The starting design is a 67-residue minibinder that lays two helices across a patch of strands, helices and loops on hydantoin racemase from Salinicoccus.

Target sequence: MDVLSVGIIRVFTTEDQQILHAHGNKIEKLYNINCVNRCIPDQPKGIYDDESEHKAIPKIIELAKEMEEQHAVDGIAISCAADPGLELVRQAVTIPVVGAGSCAAHMAKMVSRKIGVLTIANEVPAPMTEILGDSLVSWRKPEGVNNTADLLKEEAIEKSISSAEELIGDGAETIVFACTGYVTIGFGEILKDQLGIPVIDPVEAEGNILSFILRGG

Starting design: NKIEELEEILESLKREQRKILRKLFRLKMAAEDEEDKYEIEELENEVAEEFGGRFSKVKELMEKLSQ

The predicted pose of the binder on its target:
């Protein structure tokens, strides 16, 4: 077995190949791992409340089982900071499964006890809040950035940097993103260059952990 | 017996599928341009779907004969 392969599960439905591949392309580039990129069906708005999460989880489980059996993947990433269905997927397949949110939160805790969260939603996903615990100094949502499409706007980068600076003012010594959309514009690199502190991107974190686990086999 | 032979067939199909997909993974990782990567991925998906159907057919037959 000469090329490692991971399944990347997107938790919304899209036909846009660039959007579908955004996470896998970054993971492949950073860690030299083949990515099988798939999205769940009939979920064009993704996960935004308890009902939509409930509807998505069975589809995530079925896609993971398909990837294990039919796509020759060696591991799976649920590429959503909310880790939807993570434990249920682990029960349904035999290969390693990680979630973007828990990977990022645990990784941030390994480097700091004063962590700031940058998100584009009105809350931090519960799995991340639970992991971070007392290490969570504060969290911020950039002004005018309400979804991943907003991140394509020129001013979104400026507002996101301002929010990150506010997190540092709140006492943060490490920043973690609570969404996966920042990877598309390379925002982790931008912040690291600007602020000189560790920045944890959930997509980079999930790829790093899977790469580490799988290279021993 | 028939169940044992079907199990051997299923394992043979899985081995062949993995061999083909692993070759396609290497080609995709070596591809220089993004359109080539997407075309190889389409073939990967077609191979996965085709063999998935074969797995399902063998499993269905195993289930019938085990009753």
């Amino acid at each position: 077995m000469d090329v490692l392969s991971v399944g990347i599960i997107r938790v919304f439905t899209t036909e846009d190949q660039q959007i579908l591949h955004a996470h896998g392309n970054k993971i492949e580039k950073l860690y030299n791992i083949n990515c099988v990129n798939r999205c769940i069906p009939d979920q064009p708005k993704g996960i935004y409340d308890d009902e939509s999460e409930h509807k998505a989880i069975p589809k995530i489980i079925e896609l993971a089982k398909e990837m294990e059996e039919q796509h020759a993947v060696d591991g799976i990433a649920i590429s959503c900071a909310a880790d939807p269905g993570l434990e249920l997927v682990r029960q349904a397949v035999t290969i390693p499964v990680v979630g973007a949110g828990s990977c990022a939160a645990h990784m941030a805790k390994m480097v700091s006890r004063k962590i700031g969260v940058l998100t584009i939603a009105n809350e931090v996903p519960a799995p991340m809040t639970e992991i971070l615990g007392d290490s969570l100094v504060s969290w911020r949502k950039p002004e005018g950035v309400n979804n991943t499409a907003d991140l394509l706007k020129e001013e979104a980068i400026e507002k996101s940097i301002s929010s990150a600076e506010e997190l540092i003012g709140d006492g943060a010594e490490t920043i973690v993103f609570a969404c996966t959309g920042y990877v598309t514009i390379g925002f982790g690199e931008i912040l690291k260059d600007q602020l000189g502190i560790p920045v944890i991107d959930p997509v980079e974190a999930e790829g790093n952990i899977l790469s580490f686990i799988l290279r021993g086999g | 017996n028939k169940i044992e032979e079907l199990e051997e067939i299923l394992e043979s199909l899985k081995r062949e599928q993995r061999k083909i997909l692993r070759k396609l993974f290497r080609l995709k990782m070596a591809a220089e341009d993004e359109e080539d990567k997407y075309e190889i991925e389409e073939l990967e998906n077609e191979v996965a779907e085709e063999f998935g159907g074969r797995f399902s057919k063998v499993k269905e037959l195993m289930e019938k004969l085990s009753q």

On the binder's first helix, L21, F25 and M29 form a nonpolar ridge, with F25 against target V3, S5, N34, V36 and A72. Around it, binder Q17, R22 and K28 hydrogen-bond to the target's backbone. The second helix stretches from target H21 to Q70, and its K37 and K59 form salt bridges with target E28 and E69, respectively. All structures and effects here are computed, not measured, with each prediction scored at the interface.

## Variant 1: Q17E

Q17E is predicted to impair binding severely. Binder Q17 rests against target Q70 and hydrogen-bonds to its backbone, whereas the variant cannot be placed reliably. Glutamate is similar in size, but it lacks the amide's hydrogen-bond donor and brings negative charge near target E69, either of which could explain the loss.

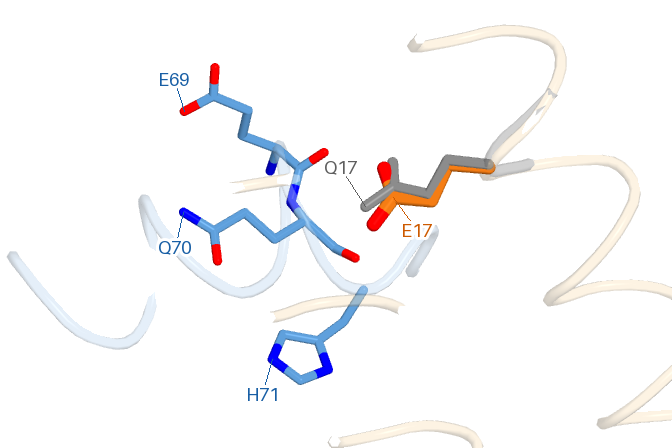
Q17E overlaid on the earlier design's pose, with the old side chain in gray, the new one in orange and target E69, Q70 and H71 in blue. In every panel, a dashed line is a polar contact in that particular model; the description keeps to bonds found in a majority of the models.

## Variant 2: R18W and G52W

The variant with R18W and G52W is far inferior by the score. In the current lead, still the starting design, binder R18 lies against target A72 and binder G52 grazes target Q70. No dependable binding arrangement emerges with the tryptophans. They may crowd this region, although neither is tested alone.

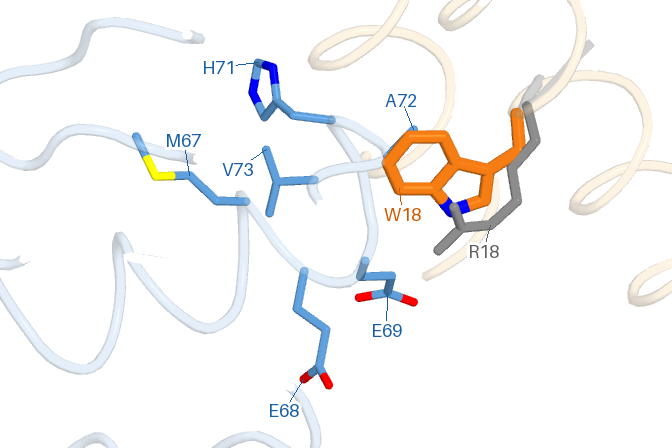
R18W overlaid on the earlier pose, near target E68, E69, H71 and A72.

## Variant 3: R26Y, K28A and K59Y

With R26Y, K28A and K59Y, the modelled interaction gets much weaker. Beforehand, binder R26 touches target V3, binder K28 hydrogen-bonds to target N34 and C35, and binder K59 pairs with target E69. The variant's placement is uncertain. Removing three positive charges plausibly suits this acidic surface poorly.

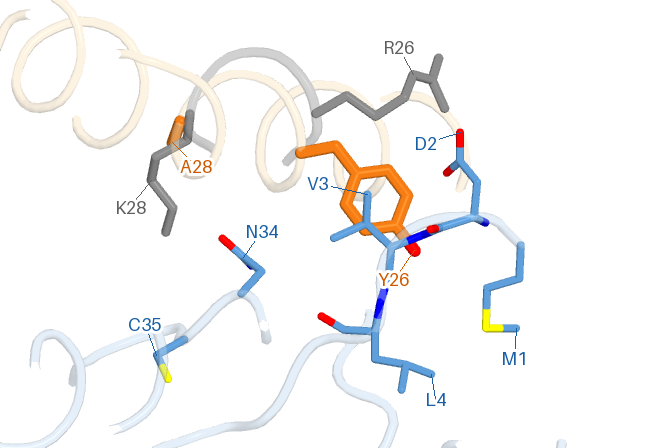
R26Y and K28A overlaid on the earlier pose, near target M1, D2, V3, N34 and C35.

## Variant 4: Q17S and K59H

Together, Q17S and K59H are predicted to diminish binding. The original residues bond to target Q70 and E69, and the variant has no trustworthy pose. Serine may be too short to reach the target's backbone, while a mostly neutral histidine is a poor salt-bridge partner.

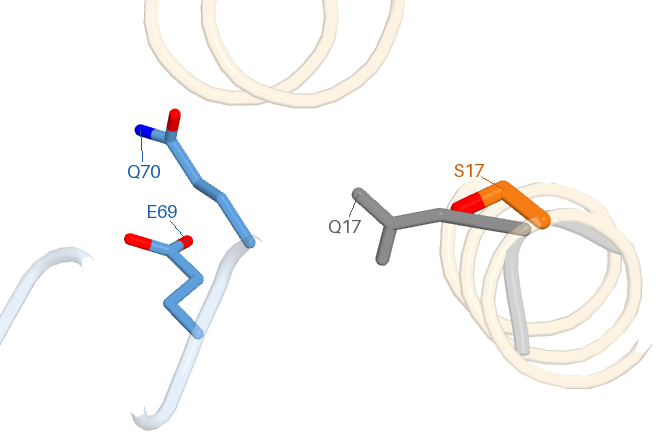
Q17S overlaid on the earlier pose, beside target E69 and Q70.

## Variant 5: Q17S and F25R

Pairing Q17S with F25R is inferior by the score. The edits remove the amide that bonds to target Q70 and the ring that covers target V3 and V36. The new contacts cannot be assigned with confidence, and the loss cannot be pinned on either edit.

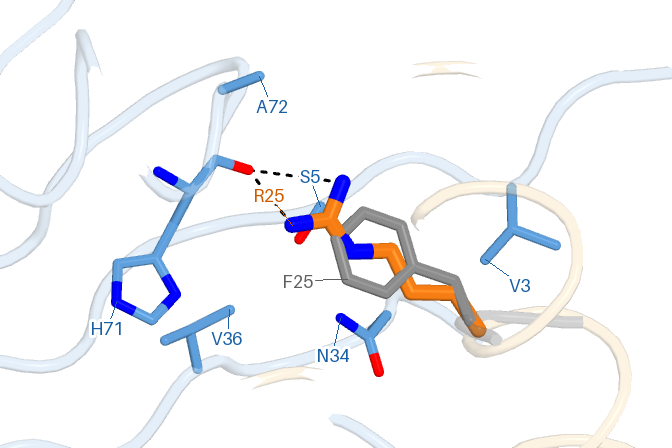
F25R among target V3, S5, N34, V36, H71 and A72.

## Variant 6: F25R, K37R and F51Y

The combination of F25R, K37R and F51Y is predicted to improve binding and becomes the current lead. Binder R25 keeps the ring's contact with target S5 and N34, gives up its nonpolar partners and hydrogen-bonds to the backbone of target H71. Binder R37 preserves the salt bridge to target E28, which binder K28 now joins. Binder Y51 makes no persistent contact, and binder L21 parts from target A72.

Arginine may suit position 25 because its stem can pack while its tip reaches exposed backbone. Its presence here also casts suspicion on Q17S in the preceding variant.

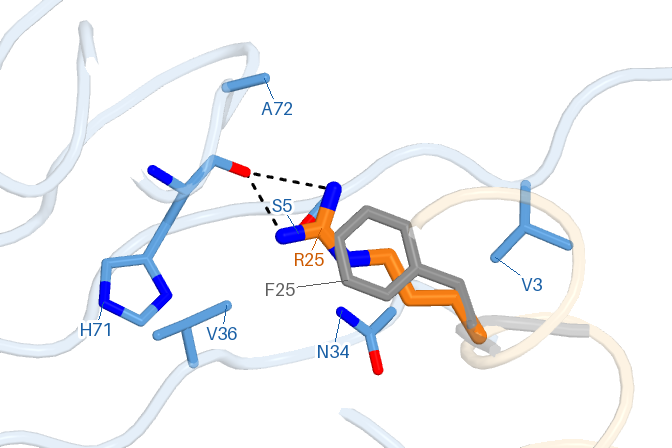
F25R with target V3, S5, N34, V36, H71 and A72.

## Variant 7: R22K and E44M

The modelled interaction gets stronger with R22K and E44M, and both are carried forward. In the current lead, binder R22 only brushes target D2, whereas lysine settles against it in a salt bridge. Binder position 44 remains marginal near target N34, and binder R25 gains a hydrogen bond to the backbone of target A72. The new bonds and the removal of a negative charge may all contribute.

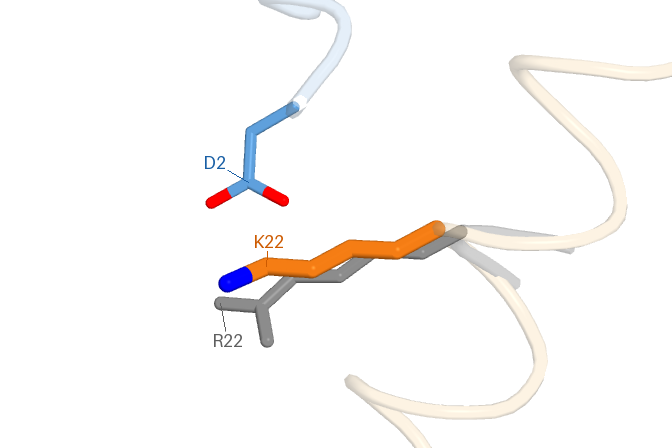
R22K beside target D2.

## Variant 8: E34Q and F55A

The variant carrying E34Q and F55A is superior by the score and takes over as the current lead. Binder A55 loses the phenylalanine's contact with target E69, but binder Y51 now lies against that glutamate and hydrogen-bonds to it, while binder R18 bonds to its backbone. Binder Q34 just reaches target N25. Removing the ring may make room for the tyrosine one turn away, though the charge change from E34Q could also matter.

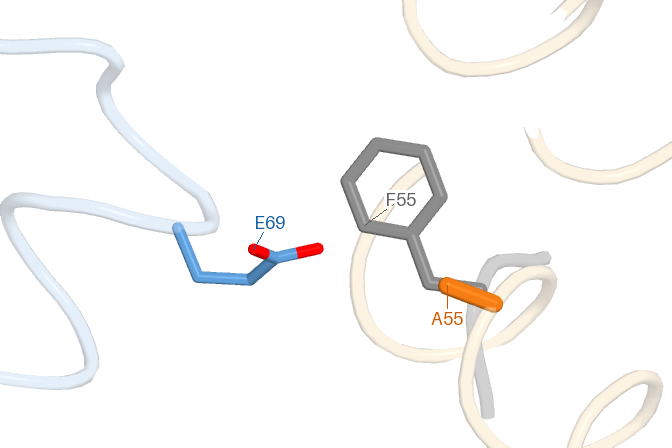
F55A beside target E69.

## Variant 9: M29L and M44R

M29L with M44R is predicted to diminish binding sharply. Binder M29 nestles among target E28, N32, I33 and N34, while binder M44 hardly meets the target. The variant finds no reliable pose. Branched leucine may fit less well than flexible methionine, or the new arginine may repel nearby binder R25.

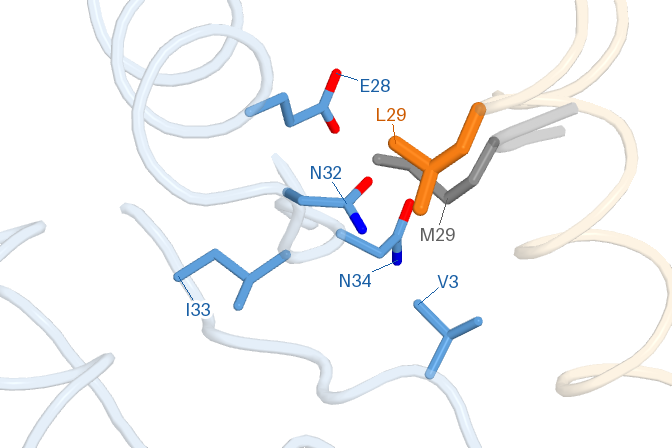
M29L among target V3, E28, N32, I33 and N34.

## Variant 10: Q17N

Q17N alone is predicted to boost binding and is kept. Like glutamine, asparagine hydrogen-bonds to the backbone of target Q70, while binder R18 loses its bond to the backbone of target E69. These contacts do not explain the gain. Alongside the glutamate and serine variants, however, the result suggests that a neutral amide suits this position.

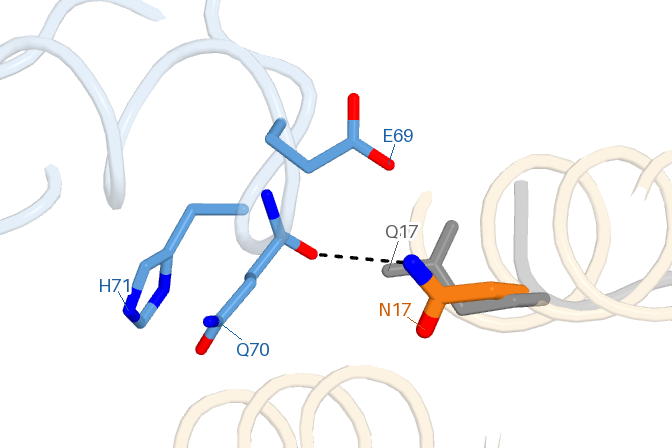
Q17N beside target E69, Q70 and H71.

## Variant 11: R25W, K28R and E41Y

After R25W, K28R and E41Y, the modelled interaction gets far weaker. Binder W25 covers much the same surface but loses the bonds to the backbone of target H71 and A72. Binder R28 still pairs with target E28, yet no longer bonds to target N34 or C35. Binder Y41 leans on target H21 instead of hydrogen-bonding to it, and bonds to target N37 through that residue's backbone.

Elsewhere, binder K22 switches from target D2 to D74, and binder M29 leaves target E28. The combined loss of hydrogen bonds is a likely cause.

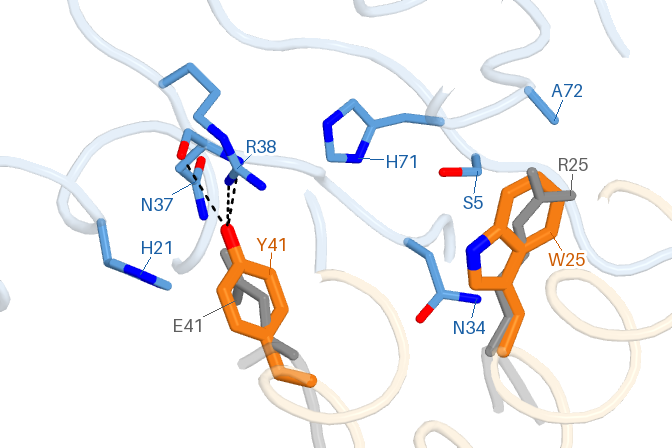
R25W and E41Y with target S5, H21, N34, N37, H71 and A72.

## Variant 12: R25V and E49R

R25V with E49R leaves predicted binding essentially unchanged, so the current lead stands. Binder V25 touches target V3 and N34 without arginine's backbone bonds, and binder position 49 only skims target Q70 before and after. Those bonds thus appear dispensable, unless the more positive charge from E49R offsets their loss.

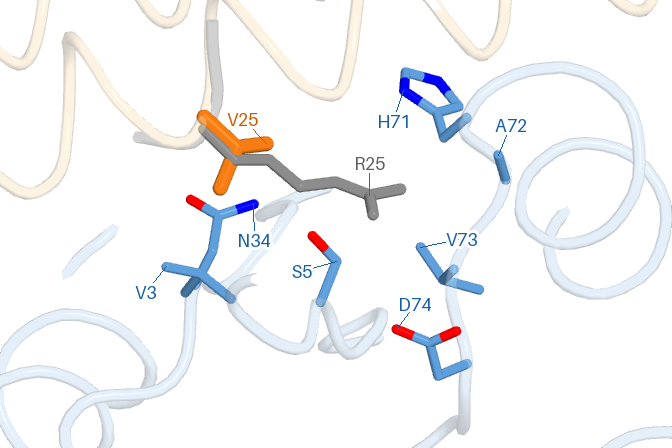
R25V among target V3, S5, N34, H71 and A72.

## Variant 13: K14H, N17S and R25L

K14H, N17S and R25L together are predicted to impair binding greatly. Binder K14 is only a glancing neighbour of target E69, but binder N17 and R25 hold the target's backbone from Q70 to A72. The variant's position is unresolved. As valine is tolerated at binder position 25 and every serine-17 variant fares poorly, N17S is a reasonable suspect, though it is never isolated.

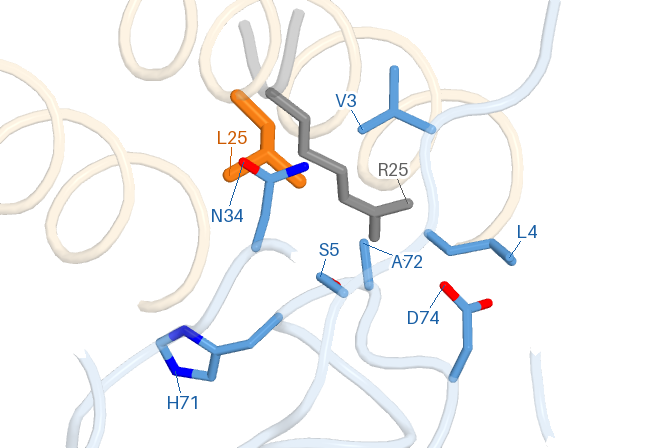
R25L among target V3, S5, N34, H71 and A72.

## Variant 14: S12A and K59R

The variant with S12A and K59R is about level by the score, and neither edit is kept. Binder position 12 has no lasting target contact either way. Binder R59 turns a faint contact with target E69 into a salt bridge, which perhaps adds little at the exposed rim.

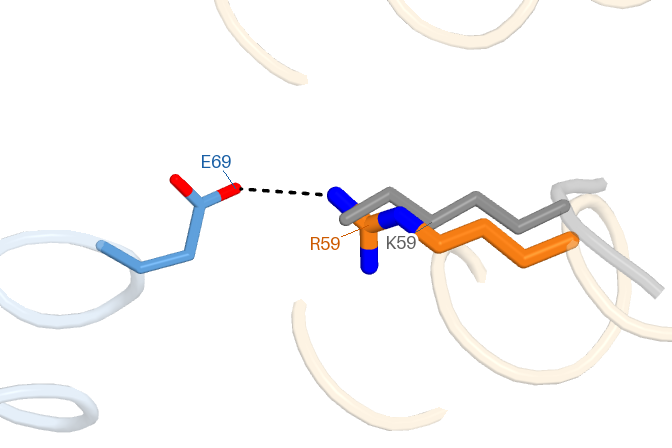
K59R beside target E69.

## Variant 15: L21W and Q34T

Combining L21W and Q34T is far inferior by the score. Binder W21 extends leucine's contact with target H71 to V36 and A72, while binder T34 loses a slight touch on target N25. Binder R25 gives up its bond to target H71 and gains others to target V3 and S5. Binder R18 bonds to the backbone of target E68, and binder K22 sits less snugly against target D2. The added contacts do not account for the decline, though the bulky ring may displace its neighbours.

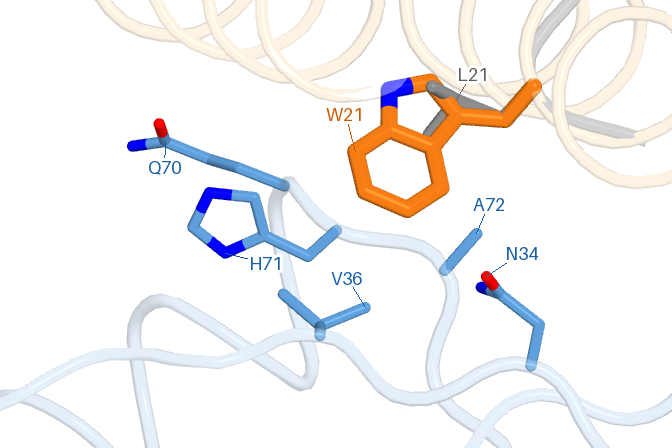
L21W among target N34, V36, Q70, H71 and A72.

## The final design and the target's preferences

Variant 10 is the best overall, with a confidently modelled interface and predicted binding far better than the start. It carries Q17N, R22K, F25R, E34Q, K37R, E44M, F51Y and F55A.

Final design: NKIEELEEILESLKRENRKILKKLRRLKMAAEDQEDRYEIEELMNEVAEEYGGRASKVKELMEKLSQ

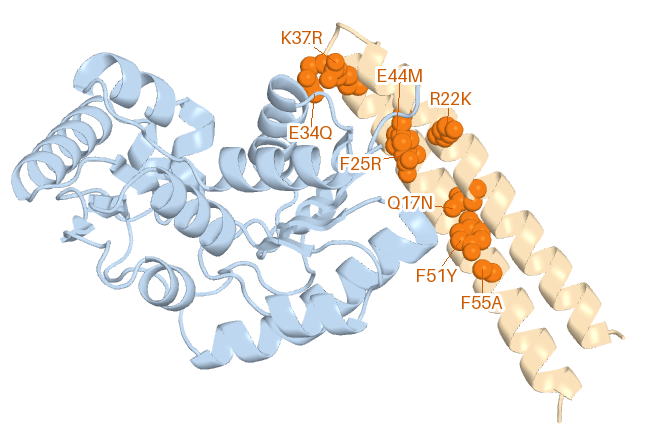
The final complex, with the target in pale blue, the binder in pale orange and side chains that differ from the start as orange spheres.

On the binder's first helix, the predictions favor moderately sized nonpolar residues flanked by donors to the target's backbone. Binder L21 and M29 supply the packing, while a neutral amide at 17, preferably asparagine, reaches target Q70 and lysine at 28 reaches target N34 and C35. Arginine at 25 engages target H71 and A72, although valine is comparable when paired with E49R.

Around this core, the favored design meets target D2 with binder K22 and R26, and target E28 with binder K28 and R37. Binder Y38 and E41 engage target H21, the small binder A48 fits against target Q70 and H71, and binder Y51, with alanine at 55, bonds to target E69.

The predictions disfavor glutamate at binder position 17. With less certainty, because the edits come in groups, they also argue against serine there, tryptophan at 18, 21, 25 or 52, replacing binder K28 or M29, and stripping positive charge from the binding face.